# Designing a nanobody against a Streptomyces protein, swap by swap

The target is a pyridoxamine 5'-phosphate oxidase N-terminal domain-containing protein from Streptomyces.

Target sequence: MPLMRYGWEPQLGGGEGRAPRRGYRGPSTPPNRPLEDPVPVPLGEDVLALLRLPSTCYIATTMPDGSPQLTQTWVDTDGEHVLINSVESHQKTRNIARDPRVAIAVADPAQPASYVQIRGRVVRVTTEGAAEHIEALAQKYLGGPYPWFGGRDQVRVLYVIQPERISSPRG

Starting nanobody, numbered sequentially along the chain: QLQLVESGGGLVQAGGSLRLSCTASGSTIGMGWFRQGPGKEREFVASIHWIDGEIYYVDSVKGRFTISRDNAKNTLYLQMNSLKSEDTAVYYCAAISFSSPRQMLHWGKGTRVTVSS

Predicted structure:
Amino acid sequence: MPLMRYGWEPQLGGGEGRAPRRGYRGPSTPPNRPLEDPVPVPLGEDVLALLRLPSTCYIATTMPDGSPQLTQTWVDTDGEHVLINSVESHQKTRNIARDPRVAIAVADPAQPASYVQIRGRVVRVTTEGAAEHIEALAQKYLGGPYPWFGGRDQVRVLYVIQPERISSPRG
Amino acid sequence: QLQLVESGGGLVQAGGSLRLSCTASGSTIGMGWFRQGPGKEREFVASIHWIDGEIYYVDSVKGRFTISRDNAKNTLYLQMNSLKSEDTAVYYCAAISFSSPRQMLHWGKGTRVTVSS
Repeated sequence: MPLMRYGWEPQLGGGEGRAPRRGYRGPSTPPNRPLEDPVPVPLGEDVLALLRLPSTCYIATTMPDGSPQLTQTWVDTDGEHVLINSVESHQKTRNIARDPRVAIAVADPAQPASYVQIRGRVVRVTTEGAAEHIEALAQKYLGGPYPWFGGRDQVRVLYVIQPERISSPRG
Repeated sequence: QLQLVESGGGLVQAGGSLRLSCTASGSTIGMGWFRQGPGKEREFVASIHWIDGEIYYVDSVKGRFTISRDNAKNTLYLQMNSLKSEDTAVYYCAAISFSSPRQMLHWGKGTRVTVSS
């Protein structure tokens, strides 16, 4: 498999945005109607199968300055939501508290070019059941108990993520 | 099969220092130190967390122990300063490796640290 670090990325000189220009006329915006709320989408059979495998997973959250933060994580599902386990004090947990929108890439490590993108939002961050959940993830990914790499006093949290858009290279 | 080899344990006076090393025989995506004192359960000491790159310490060692990693040598270090008798334990290196399709947890055989009063 080609290493992602060797991929070409365009260098766009001068492409960084400046502060919004002064002179924007106030709210001459389109008619005042609410933005449509995203509609939850079901996890299809193929996506559910992928989430139940020890798939490679990356999650993107939004930093306070609006830039993305991307981290690798473990993933599973309850059949309706994408479930990710993390730590209460981690940056991504603070990011989600401010902006619950997330993007997730999931791939079978045996077929990494055949990935799935899931965009959605975290609808719940909870400590309830989070310790049991990381143990379940460890069983799936490690074949054994979670070693508690941050110590037993570490506060684990569960992100419950409602899918809103699912896409893959095939369509 | 990933192998983890610890070294650097020994007998040291309270207030002294030791540096533990753990060399991995292959690539890892996360490593940490655990210890088991006499009559106690194994407890977490320090780690470099592979998911978000953060370093963690158990409260009892903060400010005294420093974890570090030399990726070129596949070696994890634990610099232990201001040692106390409570630090007496067998210290174990643990690591996660990726072995498609599964990640695997590995433990070293341990290195003994004895801190005398």

Every structure and binding change here is a computer prediction, not a lab measurement.

## Round 1: Trp50 to Arg, Gln103 to Leu

In the starting binder, our first reference, Trp50 has no steady target contact, while Gln103 hydrogen-bonds to target Trp74 and lies against it and Tyr141. Would we regret ordering these swaps?

Probably; predicted binding gets worse, so the reference stays. The variant cannot be reliably placed on the target. Leucine's side chain cannot hydrogen-bond, which may matter, but so may the added charge.

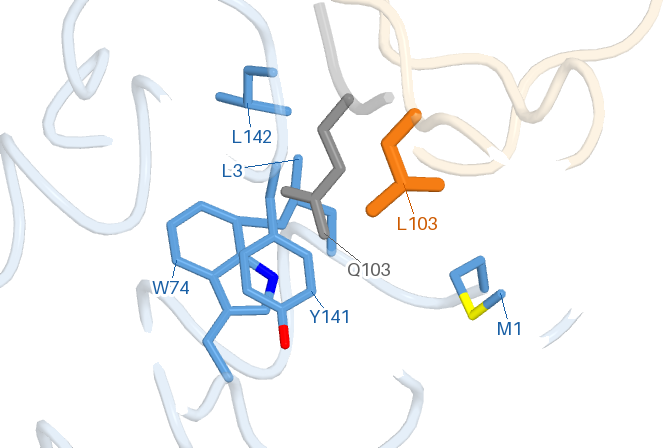
Gln103 to Leu, old side chain gray and new orange, with target residues including Trp74, Tyr141 and Leu142 in blue. In every panel, a dashed line is a polar contact in that particular model; the text follows the consensus of the predictions, so the two can differ.

## Round 2: Gly32 to Phe, Ile51 to His

Binder Gly32 grazes target Phe149, and binder Ile51 brushes target Thr71 and Gln72. Is this variant predicted to bind more strongly than the reference?

No, far more weakly, and we drop it. No dependable complex emerges. A phenyl ring may not fit where glycine sat, though histidine could share the blame.

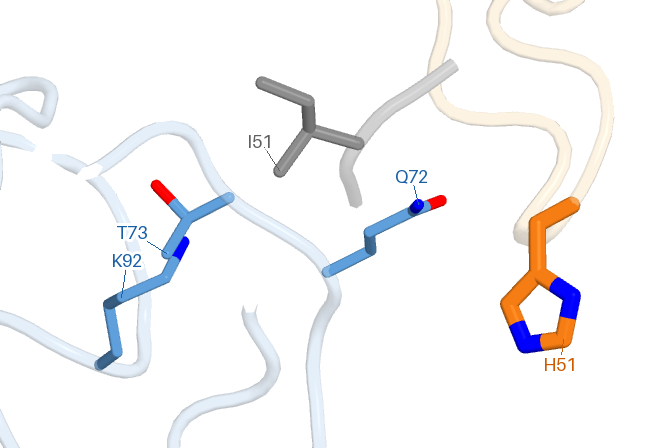
Ile51 to His, overlaid on the reference pose beside target Gln72, Thr73 and Lys92.

## Round 3: Ile51 to Leu, Tyr56 to Phe

Binder Ile51 skims target Thr71 and Gln72; binder Tyr56 hydrogen-bonds to target His90 and rests on it and Gly150. If our budget covers only predicted improvements, does this pair qualify?

It doesn't; modelled binding is about flat, and the reference stands. The binder shifts, with Leu51 grazing target Gln72 and Phe56 packing on target His90 alone. The tyrosine's hydrogen bond seems dispensable here, unless the shift compensates.

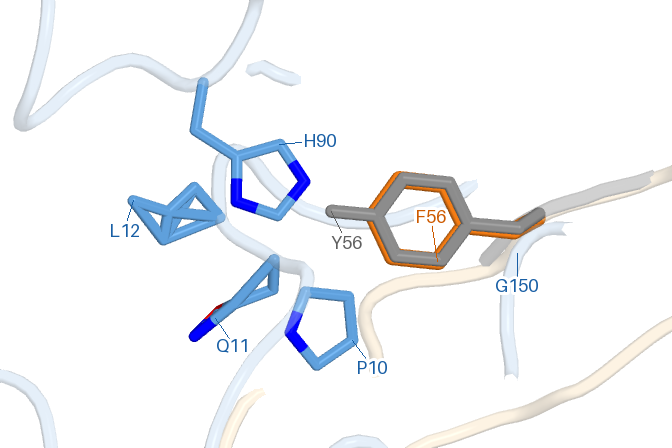
Tyr56 to Phe near target His90 and Gly150, with the old binder overlaid on the new pose.

## Round 4: Asp52 to Glu, Ile96 to Pro

Binder Asp52 just reaches target Lys92, while binder Ile96 sits against target Leu142 and Phe149. Does the variant retain less predicted affinity than the reference?

Yes, far less, so it is set aside. Its placement is uncertain. Proline removes a backbone hydrogen-bond donor and restricts the chain, so it plausibly distorts this stretch and spoils the hydrophobic contact.

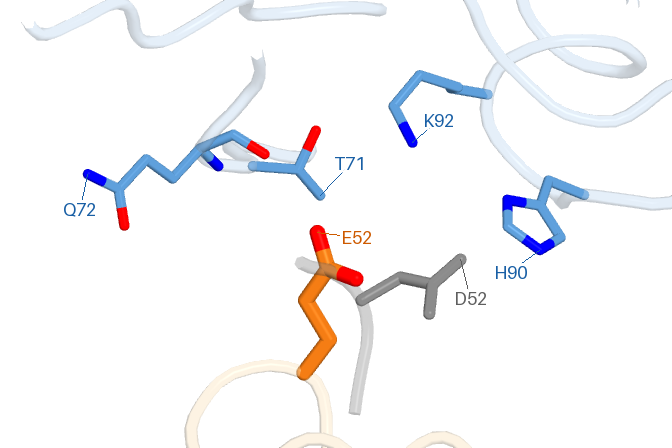
Asp52 to Glu, overlaid on the reference pose near target Thr71, Gln72, His90 and Lys92.

## Round 5: Gly30 to Ile, Gln103 to Asn

Binder Gly30 has no lasting contact; binder Gln103 hydrogen-bonds to target Trp74 and packs against it and Tyr141. Which bin does the prediction fall in: stronger, weaker or no change?

Stronger, by a wide margin, and this becomes the reference. Ile30 packs against target Phe149. Asn103 keeps the bond to target Trp74 and adds a backbone-to-backbone hydrogen bond with Tyr141, while binder Arg102 settles on target Pro54. Extra hydrophobic cover and a shorter amide that lets the backbones approach could both contribute.

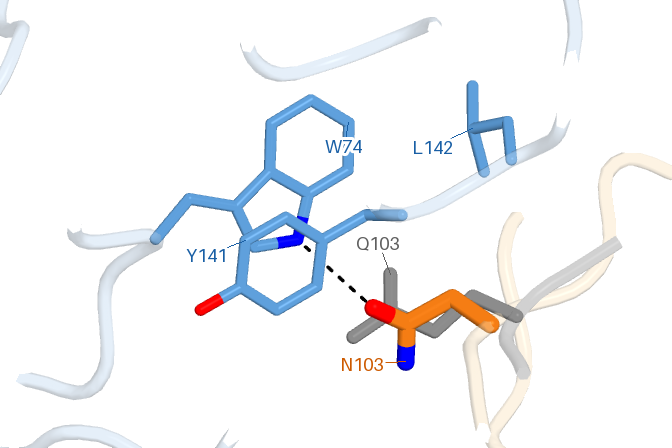
Gln103 to Asn beside target Trp74, Tyr141 and Leu142.

## Round 6: Arg102 to Ser, Met104 to Leu

Binder Arg102 leans on target Pro54 and Tyr141, and binder Met104 grazes target Leu142. Is this an order we would regret?

Probably; computed binding worsens, and neither swap is kept. Ser102 holds target Pro54 but not Tyr141, and binder Asn103 loses its backbone bond. Leu104 still only grazes its neighbour. Serine may be too short to support the loop against target Tyr141.

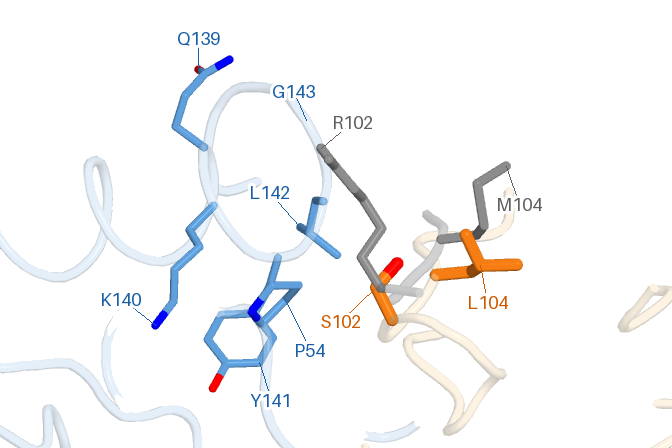
Arg102 to Ser and Met104 to Leu near target Pro54, Tyr141 and Leu142.

## Round 7: Asp52 to Glu, Pro101 to Arg

Binder Asp52 now brushes target Thr71, and binder Pro101 skims target Pro54 and Pro109. Should we expect a stronger binder than the reference?

Yes, it is predicted stronger and takes over as reference. Glu52 packs against target Thr71, and Arg101 against target Pro109 and Ala110, suggesting that longer side chains close small gaps.

Binder Arg102 leaves target Pro54 and binder Asn103 loses its backbone bond, so neither contact looks essential. Glu52 also appeared in round 4, making proline the likelier culprit there.

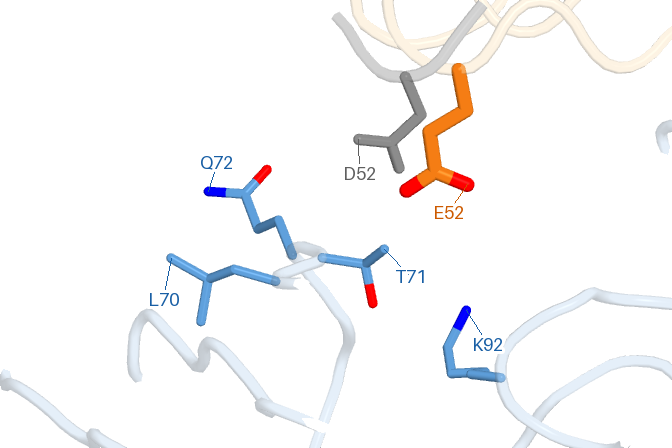
Asp52 to Glu beside target Leu70, Thr71, Gln72 and Lys92.

## Round 8: Ile30 to Tyr, Ala94 to Asp

Binder Ile30 and Ala94 both press on target Phe149. Does this variant hold less modelled affinity than the reference?

Yes, much less, and we discard it. There is no trustworthy pose to inspect. Burying a carboxylate against a phenyl ring would be costly, and tyrosine might crowd the same space.

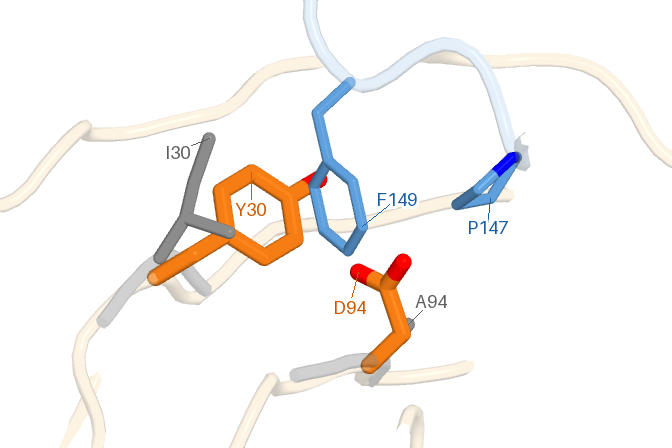
Ile30 to Tyr and Ala94 to Asp, overlaid on the reference pose by target Pro147 and Phe149.

## Round 9: Ala95 to Tyr, Asn103 to Lys

Binder Ala95 hardly meets target Phe149; binder Asn103 hydrogen-bonds to target Trp74 and rests on Tyr141. Where would you sort this one: stronger, weaker or unchanged?

Weaker, by prediction, so the reference holds. Tyr95 adds no real packing, and Lys103 finds no steady partner. Binder Phe98 trades target Pro109 for Gln72, and binder Met104 picks up target Tyr141. These rearrangements apparently fail to replace what the amide supplied.

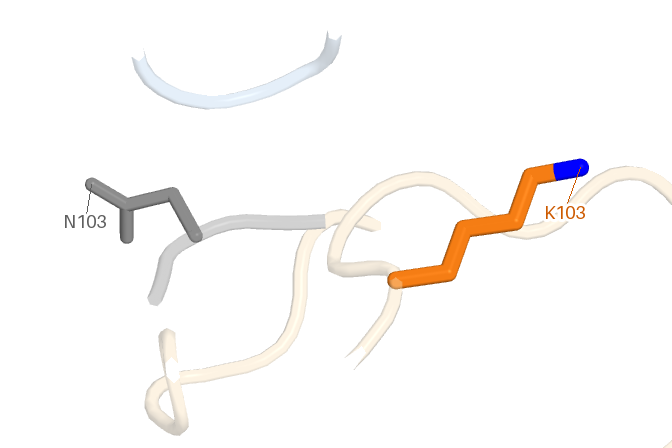
Asn103 to Lys, with the old binder overlaid on the new pose and no target residue near enough to draw.

## Round 10: Glu54 to Asp, Asn103 to Ile

Binder Glu54 lies against target His90, while binder Asn103 bonds to target Trp74 and touches Tyr141. Would we be sorry to have ordered this pair?

Probably; predicted binding is far worse, and we keep the reference. The shorter Asp54 scarcely reaches target His90. Ile103 packs against target Trp74 and Tyr141 without a hydrogen bond, and binder Ile96 loses target Leu142. Packing alone may be insufficient at 103, though the loss at 54 could matter too.

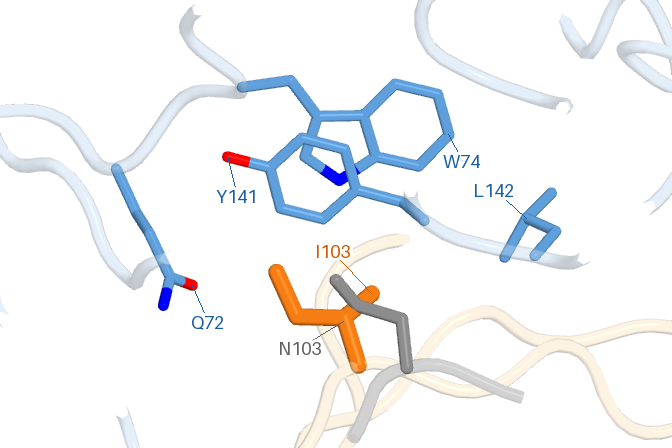
Asn103 to Ile among target Gln72, Trp74, Tyr141 and Leu142.

## Round 11: Trp50 to Glu, Asn103 to Leu

Binder Trp50 has no stable target partner, whereas binder Asn103 engages target Trp74 and Tyr141. Does this variant come out stronger than the reference?

No, it is computed to be far weaker and goes no further. Glu50 makes no steady contact either, and Leu103 merely packs against target Trp74. The pose shifts, and binder Ser47 stops packing on target Phe149. Every variant lacking an amide at 103 has fared worse, which suggests its hydrogen bond matters, although each carried a second swap.

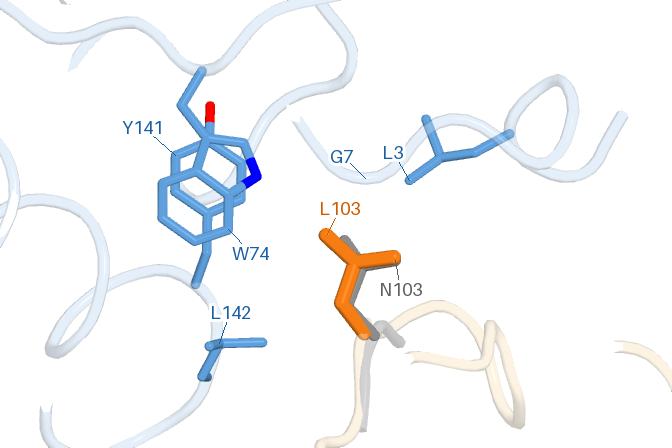
Asn103 to Leu near target Trp74, Tyr141 and Leu142, with the old binder overlaid on the new pose.

## Round 12: Ser47 to Arg, Ala94 to Pro

Both binder residues touch target Phe149, and Ser47 also hydrogen-bonds to its backbone. With money only for better binders, does this variant qualify?

It doesn't; expected binding goes down, leaving the reference in place. Arg47 and Pro94 preserve those same contacts, so the contacts do not explain the drop. Proline may strain the binder's strand.

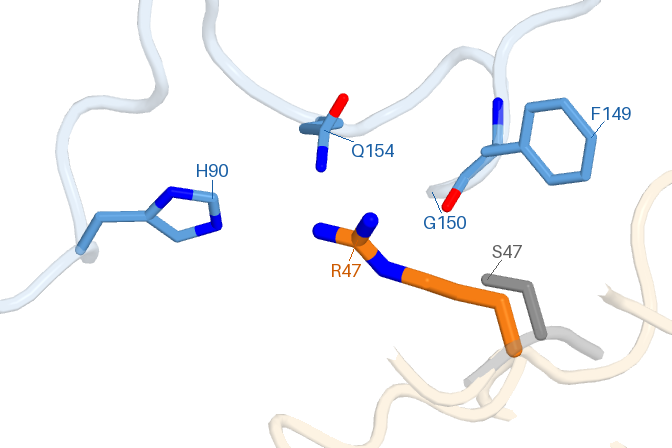
Ser47 to Arg near target His90, Phe149, Gly150 and Gln154.

## Round 13: His49 to Asp, Ser97 to Ala

Neither binder residue contacts the target consistently. Does swapping them leave less predicted affinity than the reference has?

Yes, less, so both swaps are dropped. Asp49 grazes target His90, and Ala97 remains without a partner. Binder Glu52 even gains packing on target His90 and a hydrogen bond to the backbone of target Gln91. These gains leave the decline unexplained: more contacts need not mean a better design.

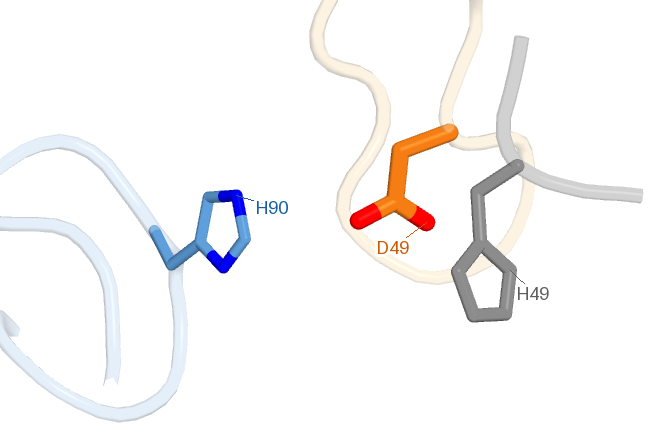
His49 to Asp beside target His90.

## Round 14: Ser47 to Val, Ile96 to Met

Binder Ser47 touches target Phe149 and bonds to its backbone; binder Ile96 nestles against target Trp74, Leu142 and Phe149. Which bin this time: stronger, weaker or no change?

Weaker in the model, and the reference remains. Val47 keeps the packing but has no hydroxyl for the bond, and Met96 holds only target Leu142. The binder shifts, and its Tyr56 leaves target Gly150. Both swaps plausibly loosen the grip around target Phe149.

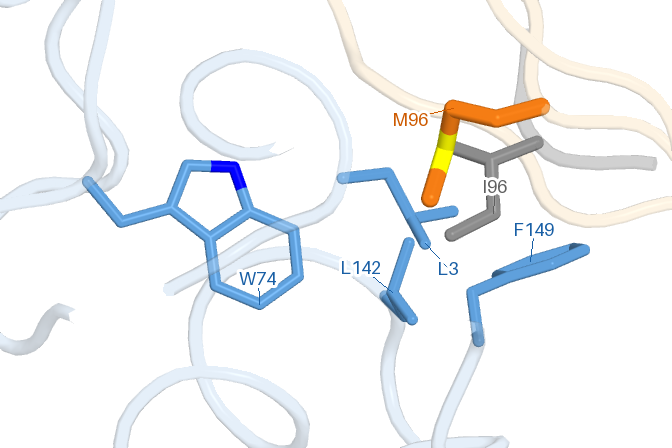
Ile96 to Met among target Leu3, Trp74, Leu142 and Phe149.

## Round 15: Ile96 to Thr, Arg101 to Gly

Binder Ile96 spans target Trp74, Leu142 and Phe149, while binder Arg101 covers target Pro109 and Ala110. Would ordering these swaps be cause for regret?

Probably; modelled binding falls steeply, and neither is carried forward. In a shifted pose, Thr96 retains only target Phe149, and Gly101 just brushes target Pro109. Smaller side chains probably give up useful packing at both patches.

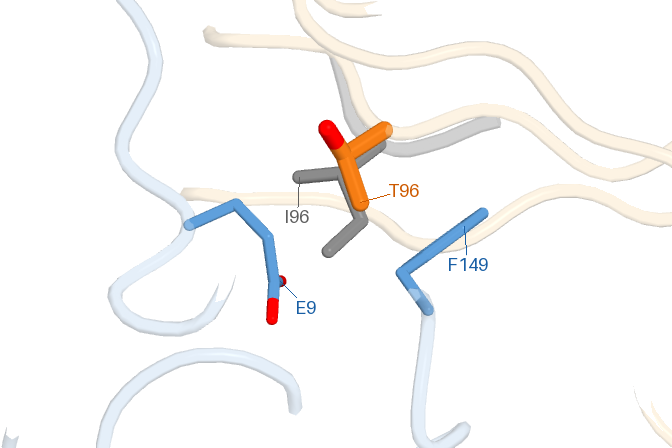
Ile96 to Thr near target Glu9 and Phe149, with the old binder overlaid on the new pose.

## Round 16: Glu54 to Arg, Arg101 to Tyr

Binder Glu54 rests on target His90, and binder Arg101 on target Pro109 and Ala110. Is the variant a stronger predicted binder than the reference?

Yes, stronger, and it becomes the reference. Arg54 both packs against and hydrogen-bonds to target His90, and binder Tyr56 gains a hydrogen bond to target Gln154. Tyr101 keeps the contacts arginine had. The added bonds may help, as may an aromatic ring against proline; we cannot separate the two.

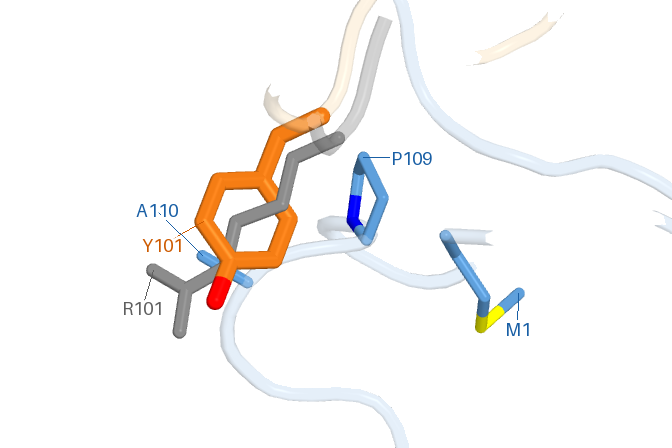
Arg101 to Tyr beside target Met1, Pro109 and Ala110.

## Round 17: Ser47 to Leu, Ala94 to Lys

Binder Ser47 and Ala94 both lie against target Phe149, with the serine bonded to its backbone. Does this pair earn a place in a budget reserved for improvements?

It doesn't; predicted binding drops sharply, and the reference stays. No convincing complex is found. Leucine cannot supply serine's hydrogen bond, and lysine probably forces bulk and charge into a tight hydrophobic space.

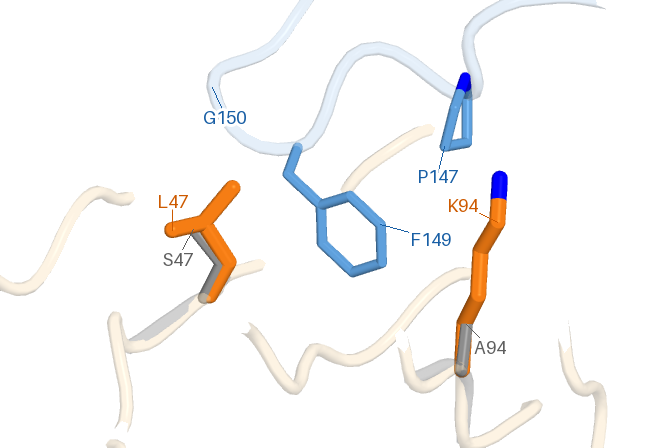
Ser47 to Leu and Ala94 to Lys, overlaid on the reference pose by target Pro147, Phe149 and Gly150.

## What does this target want from a binder?

The best design comes from round 16 and is predicted to bind far better than the start, with a confidently modelled interface. Its net swaps are Gly30 to Ile, Asp52 to Glu, Glu54 to Arg, Pro101 to Tyr and Gln103 to Asn.

Final sequence: QLQLVESGGGLVQAGGSLRLSCTASGSTIIMGWFRQGPGKEREFVASIHWIEGRIYYVDSVKGRFTISRDNAKNTLYLQMNSLKSEDTAVYYCAAISFSSYRNMLHWGKGTRVTVSS

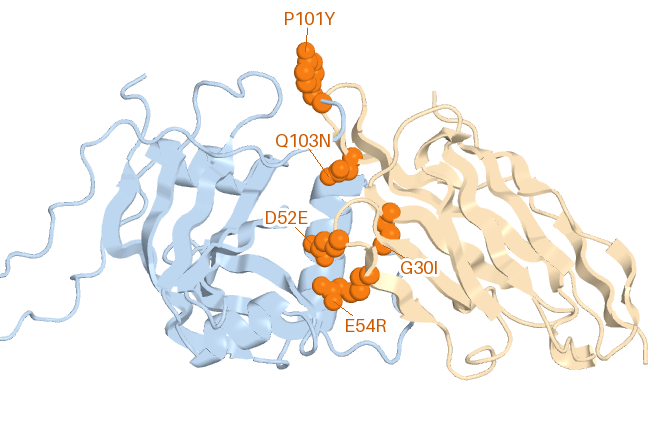
The whole final complex, target pale blue and binder pale orange, with side chains that differ from the start as orange spheres.

The predictions favor a hydrophobic cradle for target Phe149, built from binder Ile30, Phe34, Phe44, Ala94, Ile96 and Leu105, with Ser47 hydrogen-bonding to the target backbone. They favor keeping alanine at 94 and isoleucine at 96, where it also reaches target Leu142.

Around that cradle, they favor a short amide at binder 103 to bond with target Trp74, and a large side chain at 101 to cover target Pro109 and Ala110. Long polar side chains appear to suit binder 52 and 54, reaching toward target Thr71 and His90. Binder Tyr56 bonds to target His90 and Gln154, although an earlier design tolerated phenylalanine there. Binder Asp59 sits near target Asp153, a possible repulsion that remains untested.

Because swaps came in pairs, each preference is an inference. Taken together, the predictions argue against bulk or charge crowding target Phe149, proline at binder 94 or 96, shrinking the side chains at 96 and 101, and giving up the hydrogen bonds at 47 and 103.